# Side-chain changes in a minibinder against a Flavobacterium peptidase-domain protein

Target, a Peptidase S24/S26A/S26B/S26C domain-containing protein from Flavobacterium: MAENTLKRIKQYLDYKGIRIRAFERVVGMSNGSFASQLKNDKTIGVDKLENILHQYPDINSEWLLKGNGDMLLYDTVNEGRAFYRKTEKTQSRNIPVYDIETTAEIADLLGETNSQKPISFLNVPRISQYDGALYLLDDSMYPLLKSGDIVVYKKINNLENNIIWGEMYLIYVSSDNNEFFLIRYLRQSEREGYAQFAAYNSHYQTQEFPISSIKAIALIKASVRVNSLF

Starting minibinder, 88 residues: MDLPYEDYDFDEEPDPNAKLYQIYPYGIEYEEQGFIAIAIFININKETGEVKAKAKAYYYDEEDDDEIEEEEGEIEEVESLIDLALKQ

Predicted structure:
Amino acid sequence: MAENTLKRIKQYLDYKGIRIRAFERVVGMSNGSFASQLKNDKTIGVDKLENILHQYPDINSEWLLKGNGDMLLYDTVNEGRAFYRKTEKTQSRNIPVYDIETTAEIADLLGETNSQKPISFLNVPRISQYDGALYLLDDSMYPLLKSGDIVVYKKINNLENNIIWGEMYLIYVSSDNNEFFLIRYLRQSEREGYAQFAAYNSHYQTQEFPISSIKAIALIKASVRVNSLF
Amino acid sequence: MDLPYEDYDFDEEPDPNAKLYQIYPYGIEYEEQGFIAIAIFININKETGEVKAKAKAYYYDEEDDDEIEEEEGEIEEVESLIDLALKQ
Repeated sequence: MAENTLKRIKQYLDYKGIRIRAFERVVGMSNGSFASQLKNDKTIGVDKLENILHQYPDINSEWLLKGNGDMLLYDTVNEGRAFYRKTEKTQSRNIPVYDIETTAEIADLLGETNSQKPISFLNVPRISQYDGALYLLDDSMYPLLKSGDIVVYKKINNLENNIIWGEMYLIYVSSDNNEFFLIRYLRQSEREGYAQFAAYNSHYQTQEFPISSIKAIALIKASVRVNSLF
Repeated sequence: MDLPYEDYDFDEEPDPNAKLYQIYPYGIEYEEQGFIAIAIFININKETGEVKAKAKAYYYDEEDDDEIEEEEGEIEEVESLIDLALKQ
């Protein structure tokens, strides 16, 4: 019965100009899996459907599930793809850059009271809503992120309600008296109360941790790489 | 994807202190709009102090998701990047 639902999801994505890869990241599907499901007329699980409706609240669930009524509950003006960057003047803000090395420093940085001192500042065009930046600490996202890159982050409060699945996060995890600092994609897990921590680097296996083990988390907004041209 | 150095193009002989800043925004709002990256080319003449900068924004092509198109423009808020480039 879900065959028509997959096609309606595709109709929605086409209408909104959303690329399949972006959709898969948002709803916690592996790259290419939705395209394969659609091609082979497979079904989609209830947990995925619930996440789709959560991530795309303008979808009419009666339409998605049964084909009844309009595709959208409400129409989003100016949804289309933008060839032009926003020309809206953004207040010039200097992003504090931190040179930190230890889990304790990172925990302090991401906590409510940050005592770390920045070593420099960045003003990065078109990036808004940030709390700081730091140098890349490992190679788990190589070659997407490379040694020497600076990552710009925004701290996330109220973890349970503010995770956008598929996005890249800076994560402080405490489990079994071990503490980890990780940069990962967060994906939904089939295990209740868990999240998948996926690396871009294929030499890293996807790990699963309880969401309760996440002690601090920040969204990665951008990376900055500096090269000498000559 | 790494942005190529060949996107650098100034009218004069290249200054050896020129820098390329490659900025990769992440997040659903950027990916849904096809936005990929910004390259900021900064050329600083250390003898005169003259700074020349240009920016290119990169997007997936509207007609072909596998193709990349670019938009060239000026970015008004590049002063902190210029300061960073001067420190080397």

The site centred on the target's C-terminal strand and tail, I220 to F230. Binder strand 1 paired with this segment through backbone hydrogen bonds from L20, Q22 and Y24, and binder Y26 lay among target L144, L145 and M168. Target residues L122 to R126 met binder strand 2 and helix 2.

All structures and binding outcomes described here were computed, and none was measured experimentally. Each design was made from, and compared with, the incumbent, the best design up to that point. Residues belong to the binder unless assigned to the target.

## The paired strand and the adjoining sheet

In design 1, swapping in A18M + I23W + D61Q was predicted to leave a much weaker binder. A18 had held target L229, I23 had rested against target V124 and V224, and D61 had only grazed target R19. No reliable complex was obtained. Tryptophan may have been too bulky beside the two valines, although its effect was not isolated.

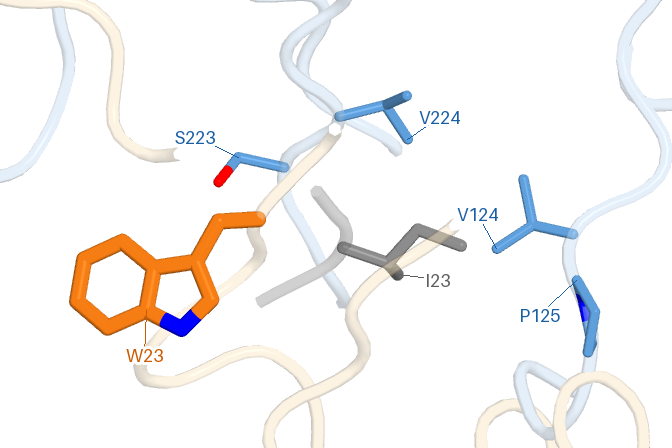
I23W beside target V124, P125 and V224, with the old side chain gray, the new one orange and target residues blue. Each close-up shows one of several predicted models, with close polar atoms joined by dashes; the text follows the consensus of the predictions, so the two can differ.

Design 2, with A57Y + E77Q, was expected to bind more avidly than the incumbent and replaced it. In strand 3, A57 had made no lasting contact, whereas tyrosine reached target P125 and R126, both plausible partners for an aromatic face. Y59 and E71 gained polar contacts with target R126, while Y30 lost its hydrogen bond to that residue's backbone. Position 77, in helix 2, stayed peripheral.

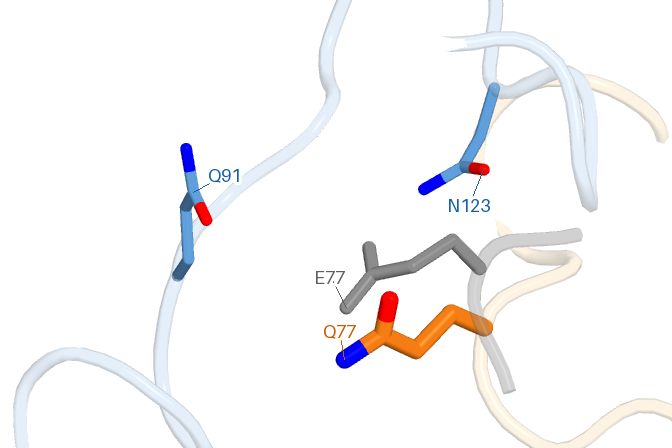
E77Q near target Q91 and N123.

With L20Y + Y57I in place, design 3 plausibly bound far worse, according to the prediction. L20 had paired with target N227 and leaned on target L229, and Y57 had covered target P125 and R126. The variant could not be placed with confidence, so crowding in strand 1 and loss of the ring at 57 both remained possible causes.

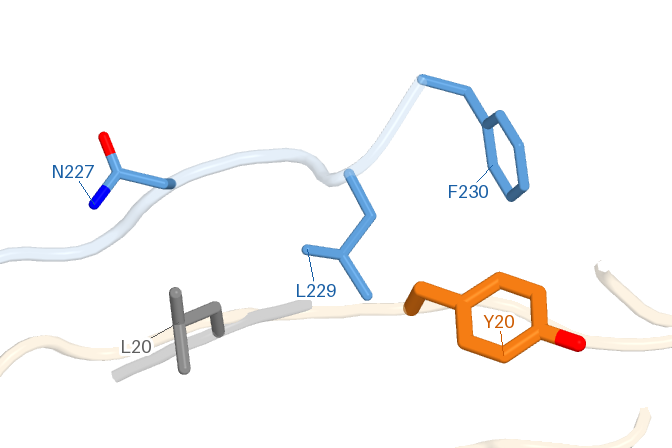
L20Y beside target N227, L229 and F230.

Relative to the incumbent, Y21V made the modelled interaction much stronger, and design 4 was carried forward. The strand 1 tyrosine had lain against target V226, while valine only brushed target V224, R225 and V226. Elsewhere, L81 gained contact with target V224, and K19 lost its hydrogen bond to target S228. A compact, β-branched residue may have favored the strand conformation and left room for helix 2 to approach.

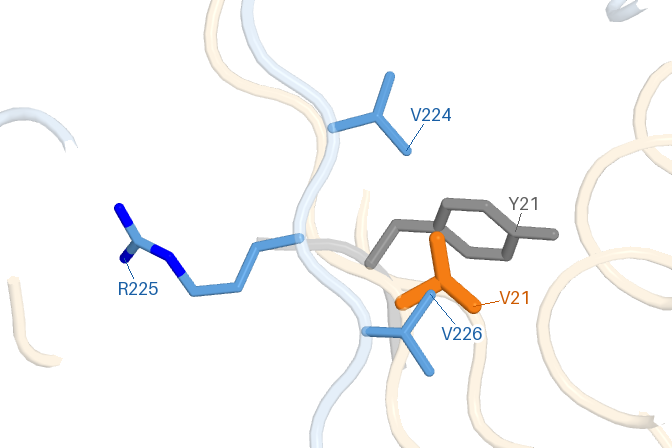
Y21V alongside target V224, R225 and V226.

## The helices and their surroundings

I28H + E31D rendered design 5 neither more nor less potent in predicted binding, and neither change was kept. Histidine gave up the isoleucine's contact with target V26 but retained the backbone hydrogen bond to target E167. Position 31 stayed at the margin near target R25, suggesting that these helix 1 side chains mattered little.

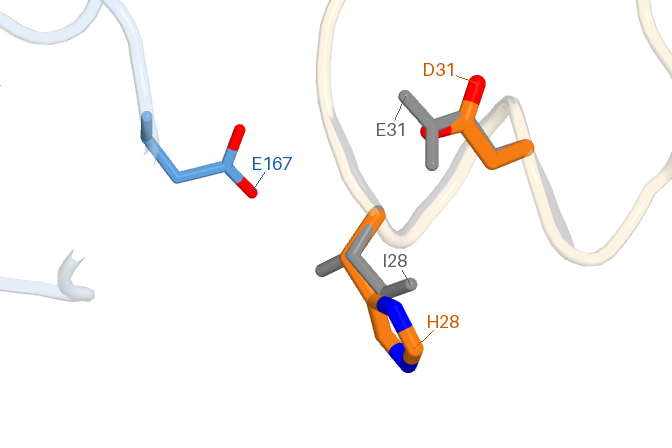
I28H + E31D, shown with target E167.

Swapping in Q77E left design 6 an equally good binder by computation, so the incumbent stood. Both side chains merely skirted target N123 and P125. Because this reversal carried no evident cost, A57Y was the likelier source of the gain in design 2.

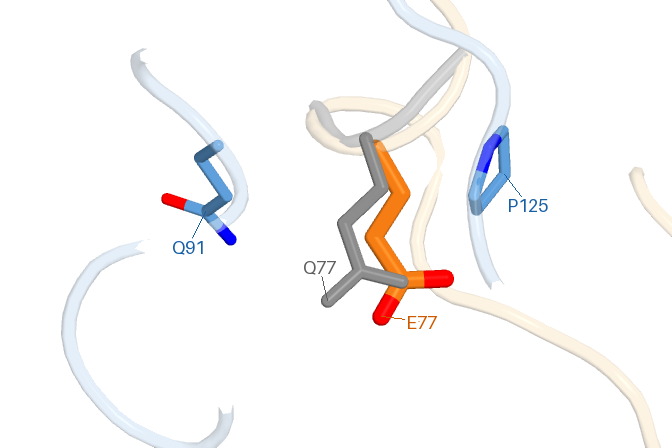
Q77E near target Q91 and P125.

Design 7, with K19A + V21E + Q33F, was expected to bind far less avidly than the incumbent. K19 and V21 had lightly touched the target's C-terminal strand, and Q33 had formed a backbone hydrogen bond to target R19. No dependable arrangement emerged. A carboxylate beside target V224 and V226 could have been costly to bury, but the other changes may have contributed.

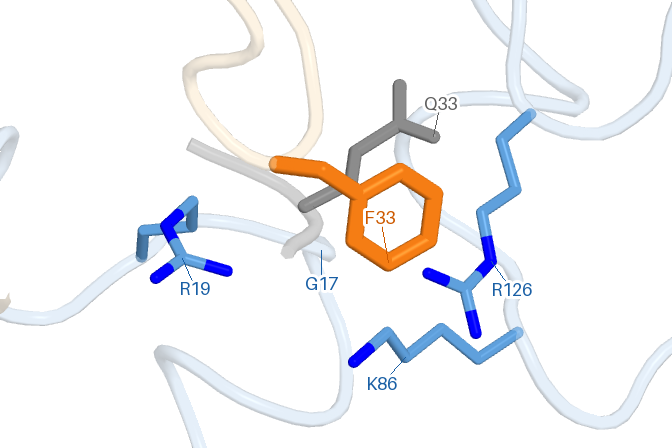
Q33F with target G17, R19 and R126.

With Y30K + S80I in place, design 8 was predicted to bind far worse. Y30 had contacted target I127 and K221 and hydrogen-bonded to the backbone of target S128, whereas lysine found no stable partner. I80 still met target L122 but lacked the serine's bond to the backbone of target N123, and the binder shifted. Each change removed a hydroxyl that may have helped to position a helix.

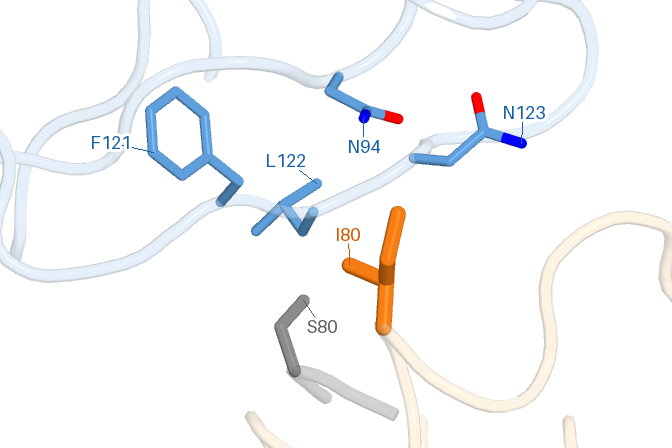
S80I beside target F121, L122 and N123.

## The N-terminal loop and the sheet

Relative to the incumbent, P16I + Y59W made the computed interaction of design 9 weaker. Y59 had hydrogen-bonded to target R126, but tryptophan lay against target R25 in a different binding arrangement. Loop position 16 moved from the edge of target F230 to glancing contact with target V226 to S228. Either the larger ring or a loop freed of proline could have prompted the move.

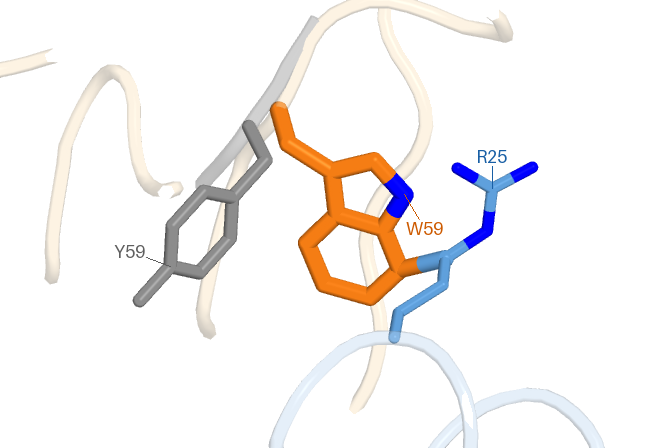
Y59W beside target R25.

P16A + L20M + Y57F left the predicted binding potency of design 10 about level, and it was not adopted. A16 remained marginal at target F230, M20 preserved backbone pairing with target N227, and F57 still covered target P125 and R126. The ring at 57 therefore appeared to serve without its hydroxyl.

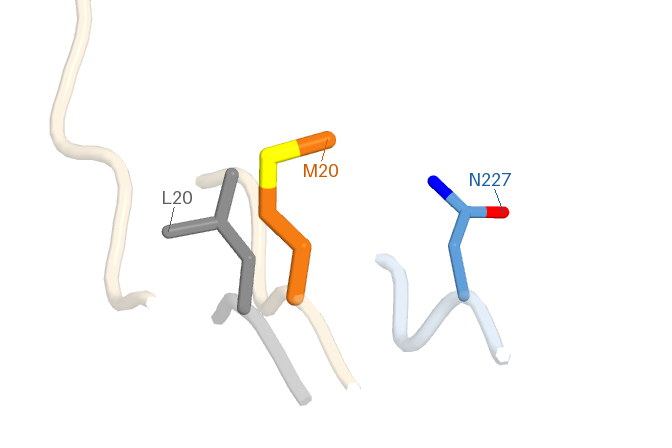
L20M opposite target N227.

Swapping in Y8W + A18R + V21D was predicted to make design 11 a much weaker binder. Y8 and A18 had both rested on target L229, with A18 also bonded to its backbone. The binder adopted a different placement in which none of the new residues held a lasting contact. Introducing charges along this largely nonpolar stretch was one plausible cause.

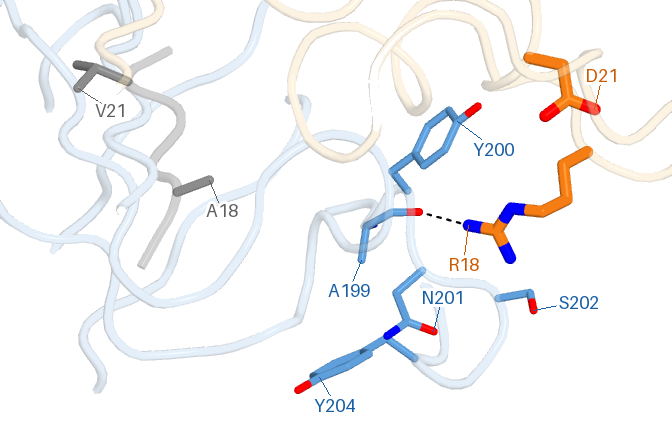
A18R + V21D, shown with target Y200, N201 and Y204.

Design 12, with F41L + G73L + Q77E, was expected to bind more avidly and succeeded design 4 as the incumbent. F41 in strand 2 and G73 in a loop had lacked stable contacts, and the leucines just reached target L229 and R126, respectively. E77 stayed peripheral. Y5 and P14 replaced Y8 against target L229 and F35 met target I127, while Y59 lost its bond to target R126. Since Q77E alone had been neutral, one or both leucines probably helped, though their slight contacts did not explain how.

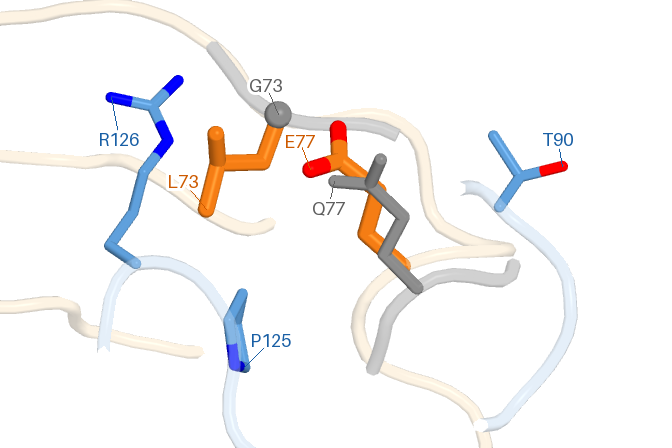
G73L + Q77E near target T90, P125 and R126.

With V21D + Y24R in place, design 13 plausibly bound far worse, as modelled. In the incumbent, V21 lay against target V226 and Y24 paired with the backbone of target S223. The variant sat differently, with D21 disengaged and R24 in a salt bridge to target E167. That ion pair apparently could not compensate for the disrupted strand.

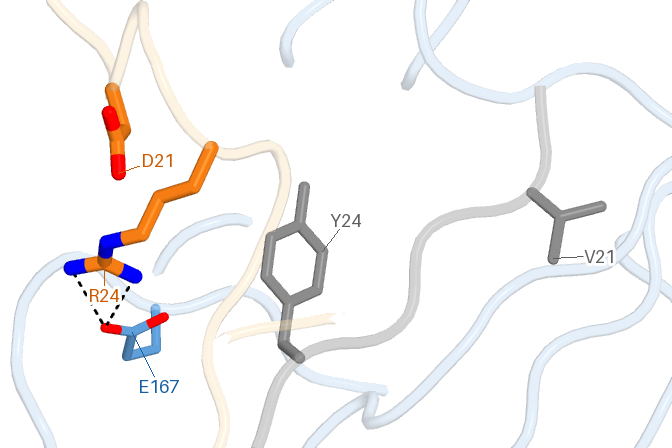
V21D + Y24R, shown with target E167.

## The helical flanks

Relative to the incumbent, E77R made the predicted interaction neither stronger nor weaker, and design 14 was set aside. Arginine settled against target P125, which glutamate had only grazed, while D2 lost its salt bridges to target K146 and R225. Position 77 thus seemed indifferent to charge, as might be expected at an exposed rim.

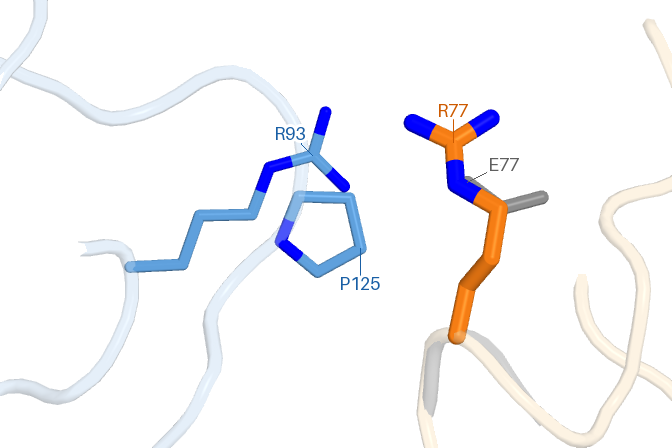
E77R near target R93 and P125.

E29D rendered design 15 no more or less potent in computed binding and was not retained. The shorter acid kept the salt bridge to target K221 and the hydrogen bond to target S128, and added contacts with target I127 and S128. The binder shifted, and D2 traded its salt bridges for contacts around target S30, so gains and losses may have cancelled.

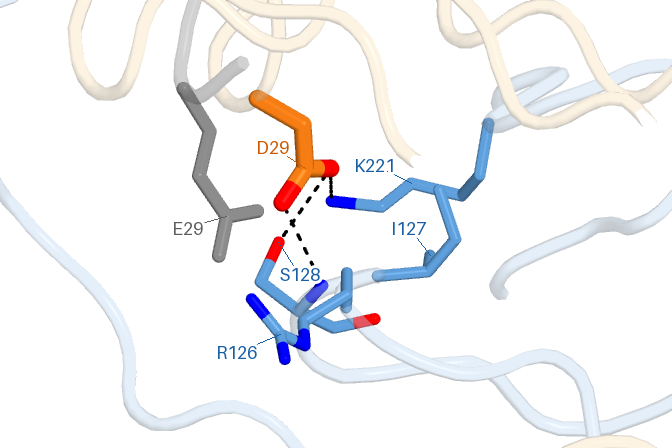
E29D among target I127, S128 and K221.

Swapping in E32W + Q88G left design 16 a much weaker binder in the prediction. E32 had skimmed target A22 and V26, whereas tryptophan met target Y56 in a shifted complex. Glycine removed the terminal residue's contact with target V226, and A18 lost its backbone bond to target L229. Either change might have loosened the hold on the target's tail.

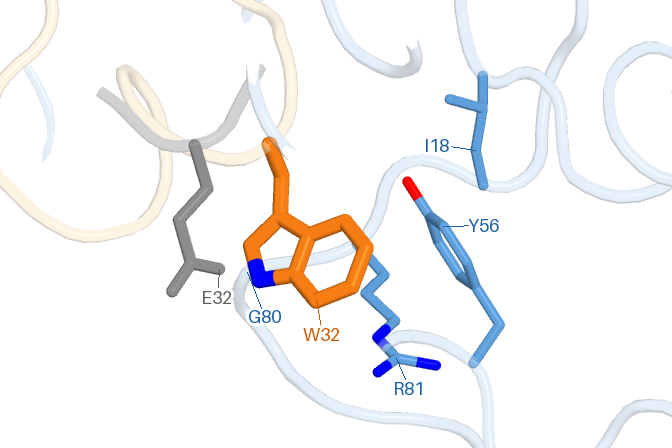
E32W with target I18 and Y56.

Design 17, with V21K + E32A + G34S, was expected to bind far less avidly than the incumbent. V21 had rested on target V226, while E32 and G34 had made only glancing contacts, the latter with target R19. No trustworthy complex resulted. A charge at 21 was again a likely cause, although replacing glycine could also have strained its loop.

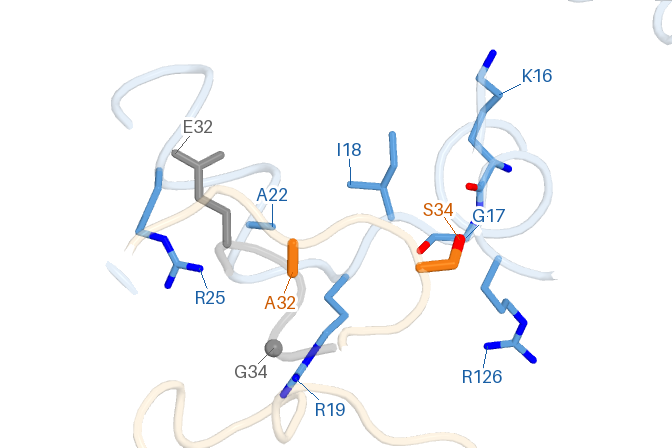
E32A + G34S near target R19, A22 and R25.

## The interface as a whole

Design 12 was the best overall, with a confidently modelled interface and much better predicted binding than the start. It carried Y21V + F41L + A57Y + G73L, position 77 having returned to glutamate.

Final sequence: MDLPYEDYDFDEEPDPNAKLVQIYPYGIEYEEQGFIAIAILININKETGEVKAKAKYYYYDEEDDDEIEEEELEIEEVESLIDLALKQ

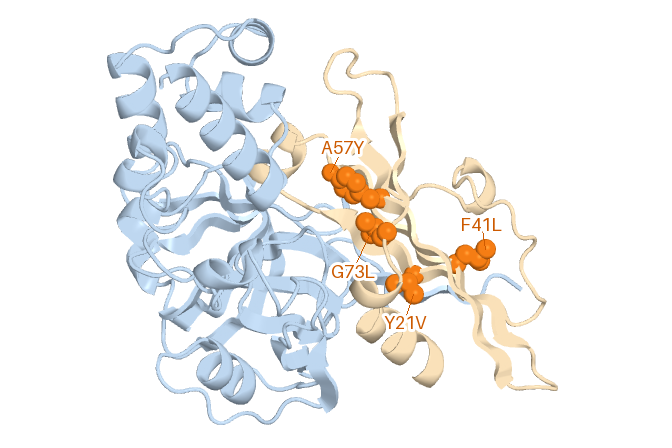
The final complex, with the target pale blue, the binder pale orange and side chains that differ from the start as orange spheres.

The predictions favored a binder that paired its backbone with the target's C-terminal strand and tail through positions 18, 20, 22, 24 and 26. Y26, which was never varied, sat among target L144, L145 and M168. The clearest preference was for a compact nonpolar residue at 21, beside target V226, where valine far outperformed tyrosine.

Along target L122 to S128, the favored designs offered an aromatic ring at 57, an acid at 71 for target R126, and hydroxyls at 30 and 80 that reached the target backbone. Leucines at 41 and 73 were favored together but were not tested separately. Either acid at 29 served target K221, and position 77 accepted glutamate, glutamine or arginine.

The predictions argued most consistently against a charge at 21, although every such design carried other changes too. With the same reservation, they disfavored bulky aromatics at 20 and 23, tryptophan at 32 or 59, loss of the ring at 57, and removal of the hydroxyls at 30 and 80.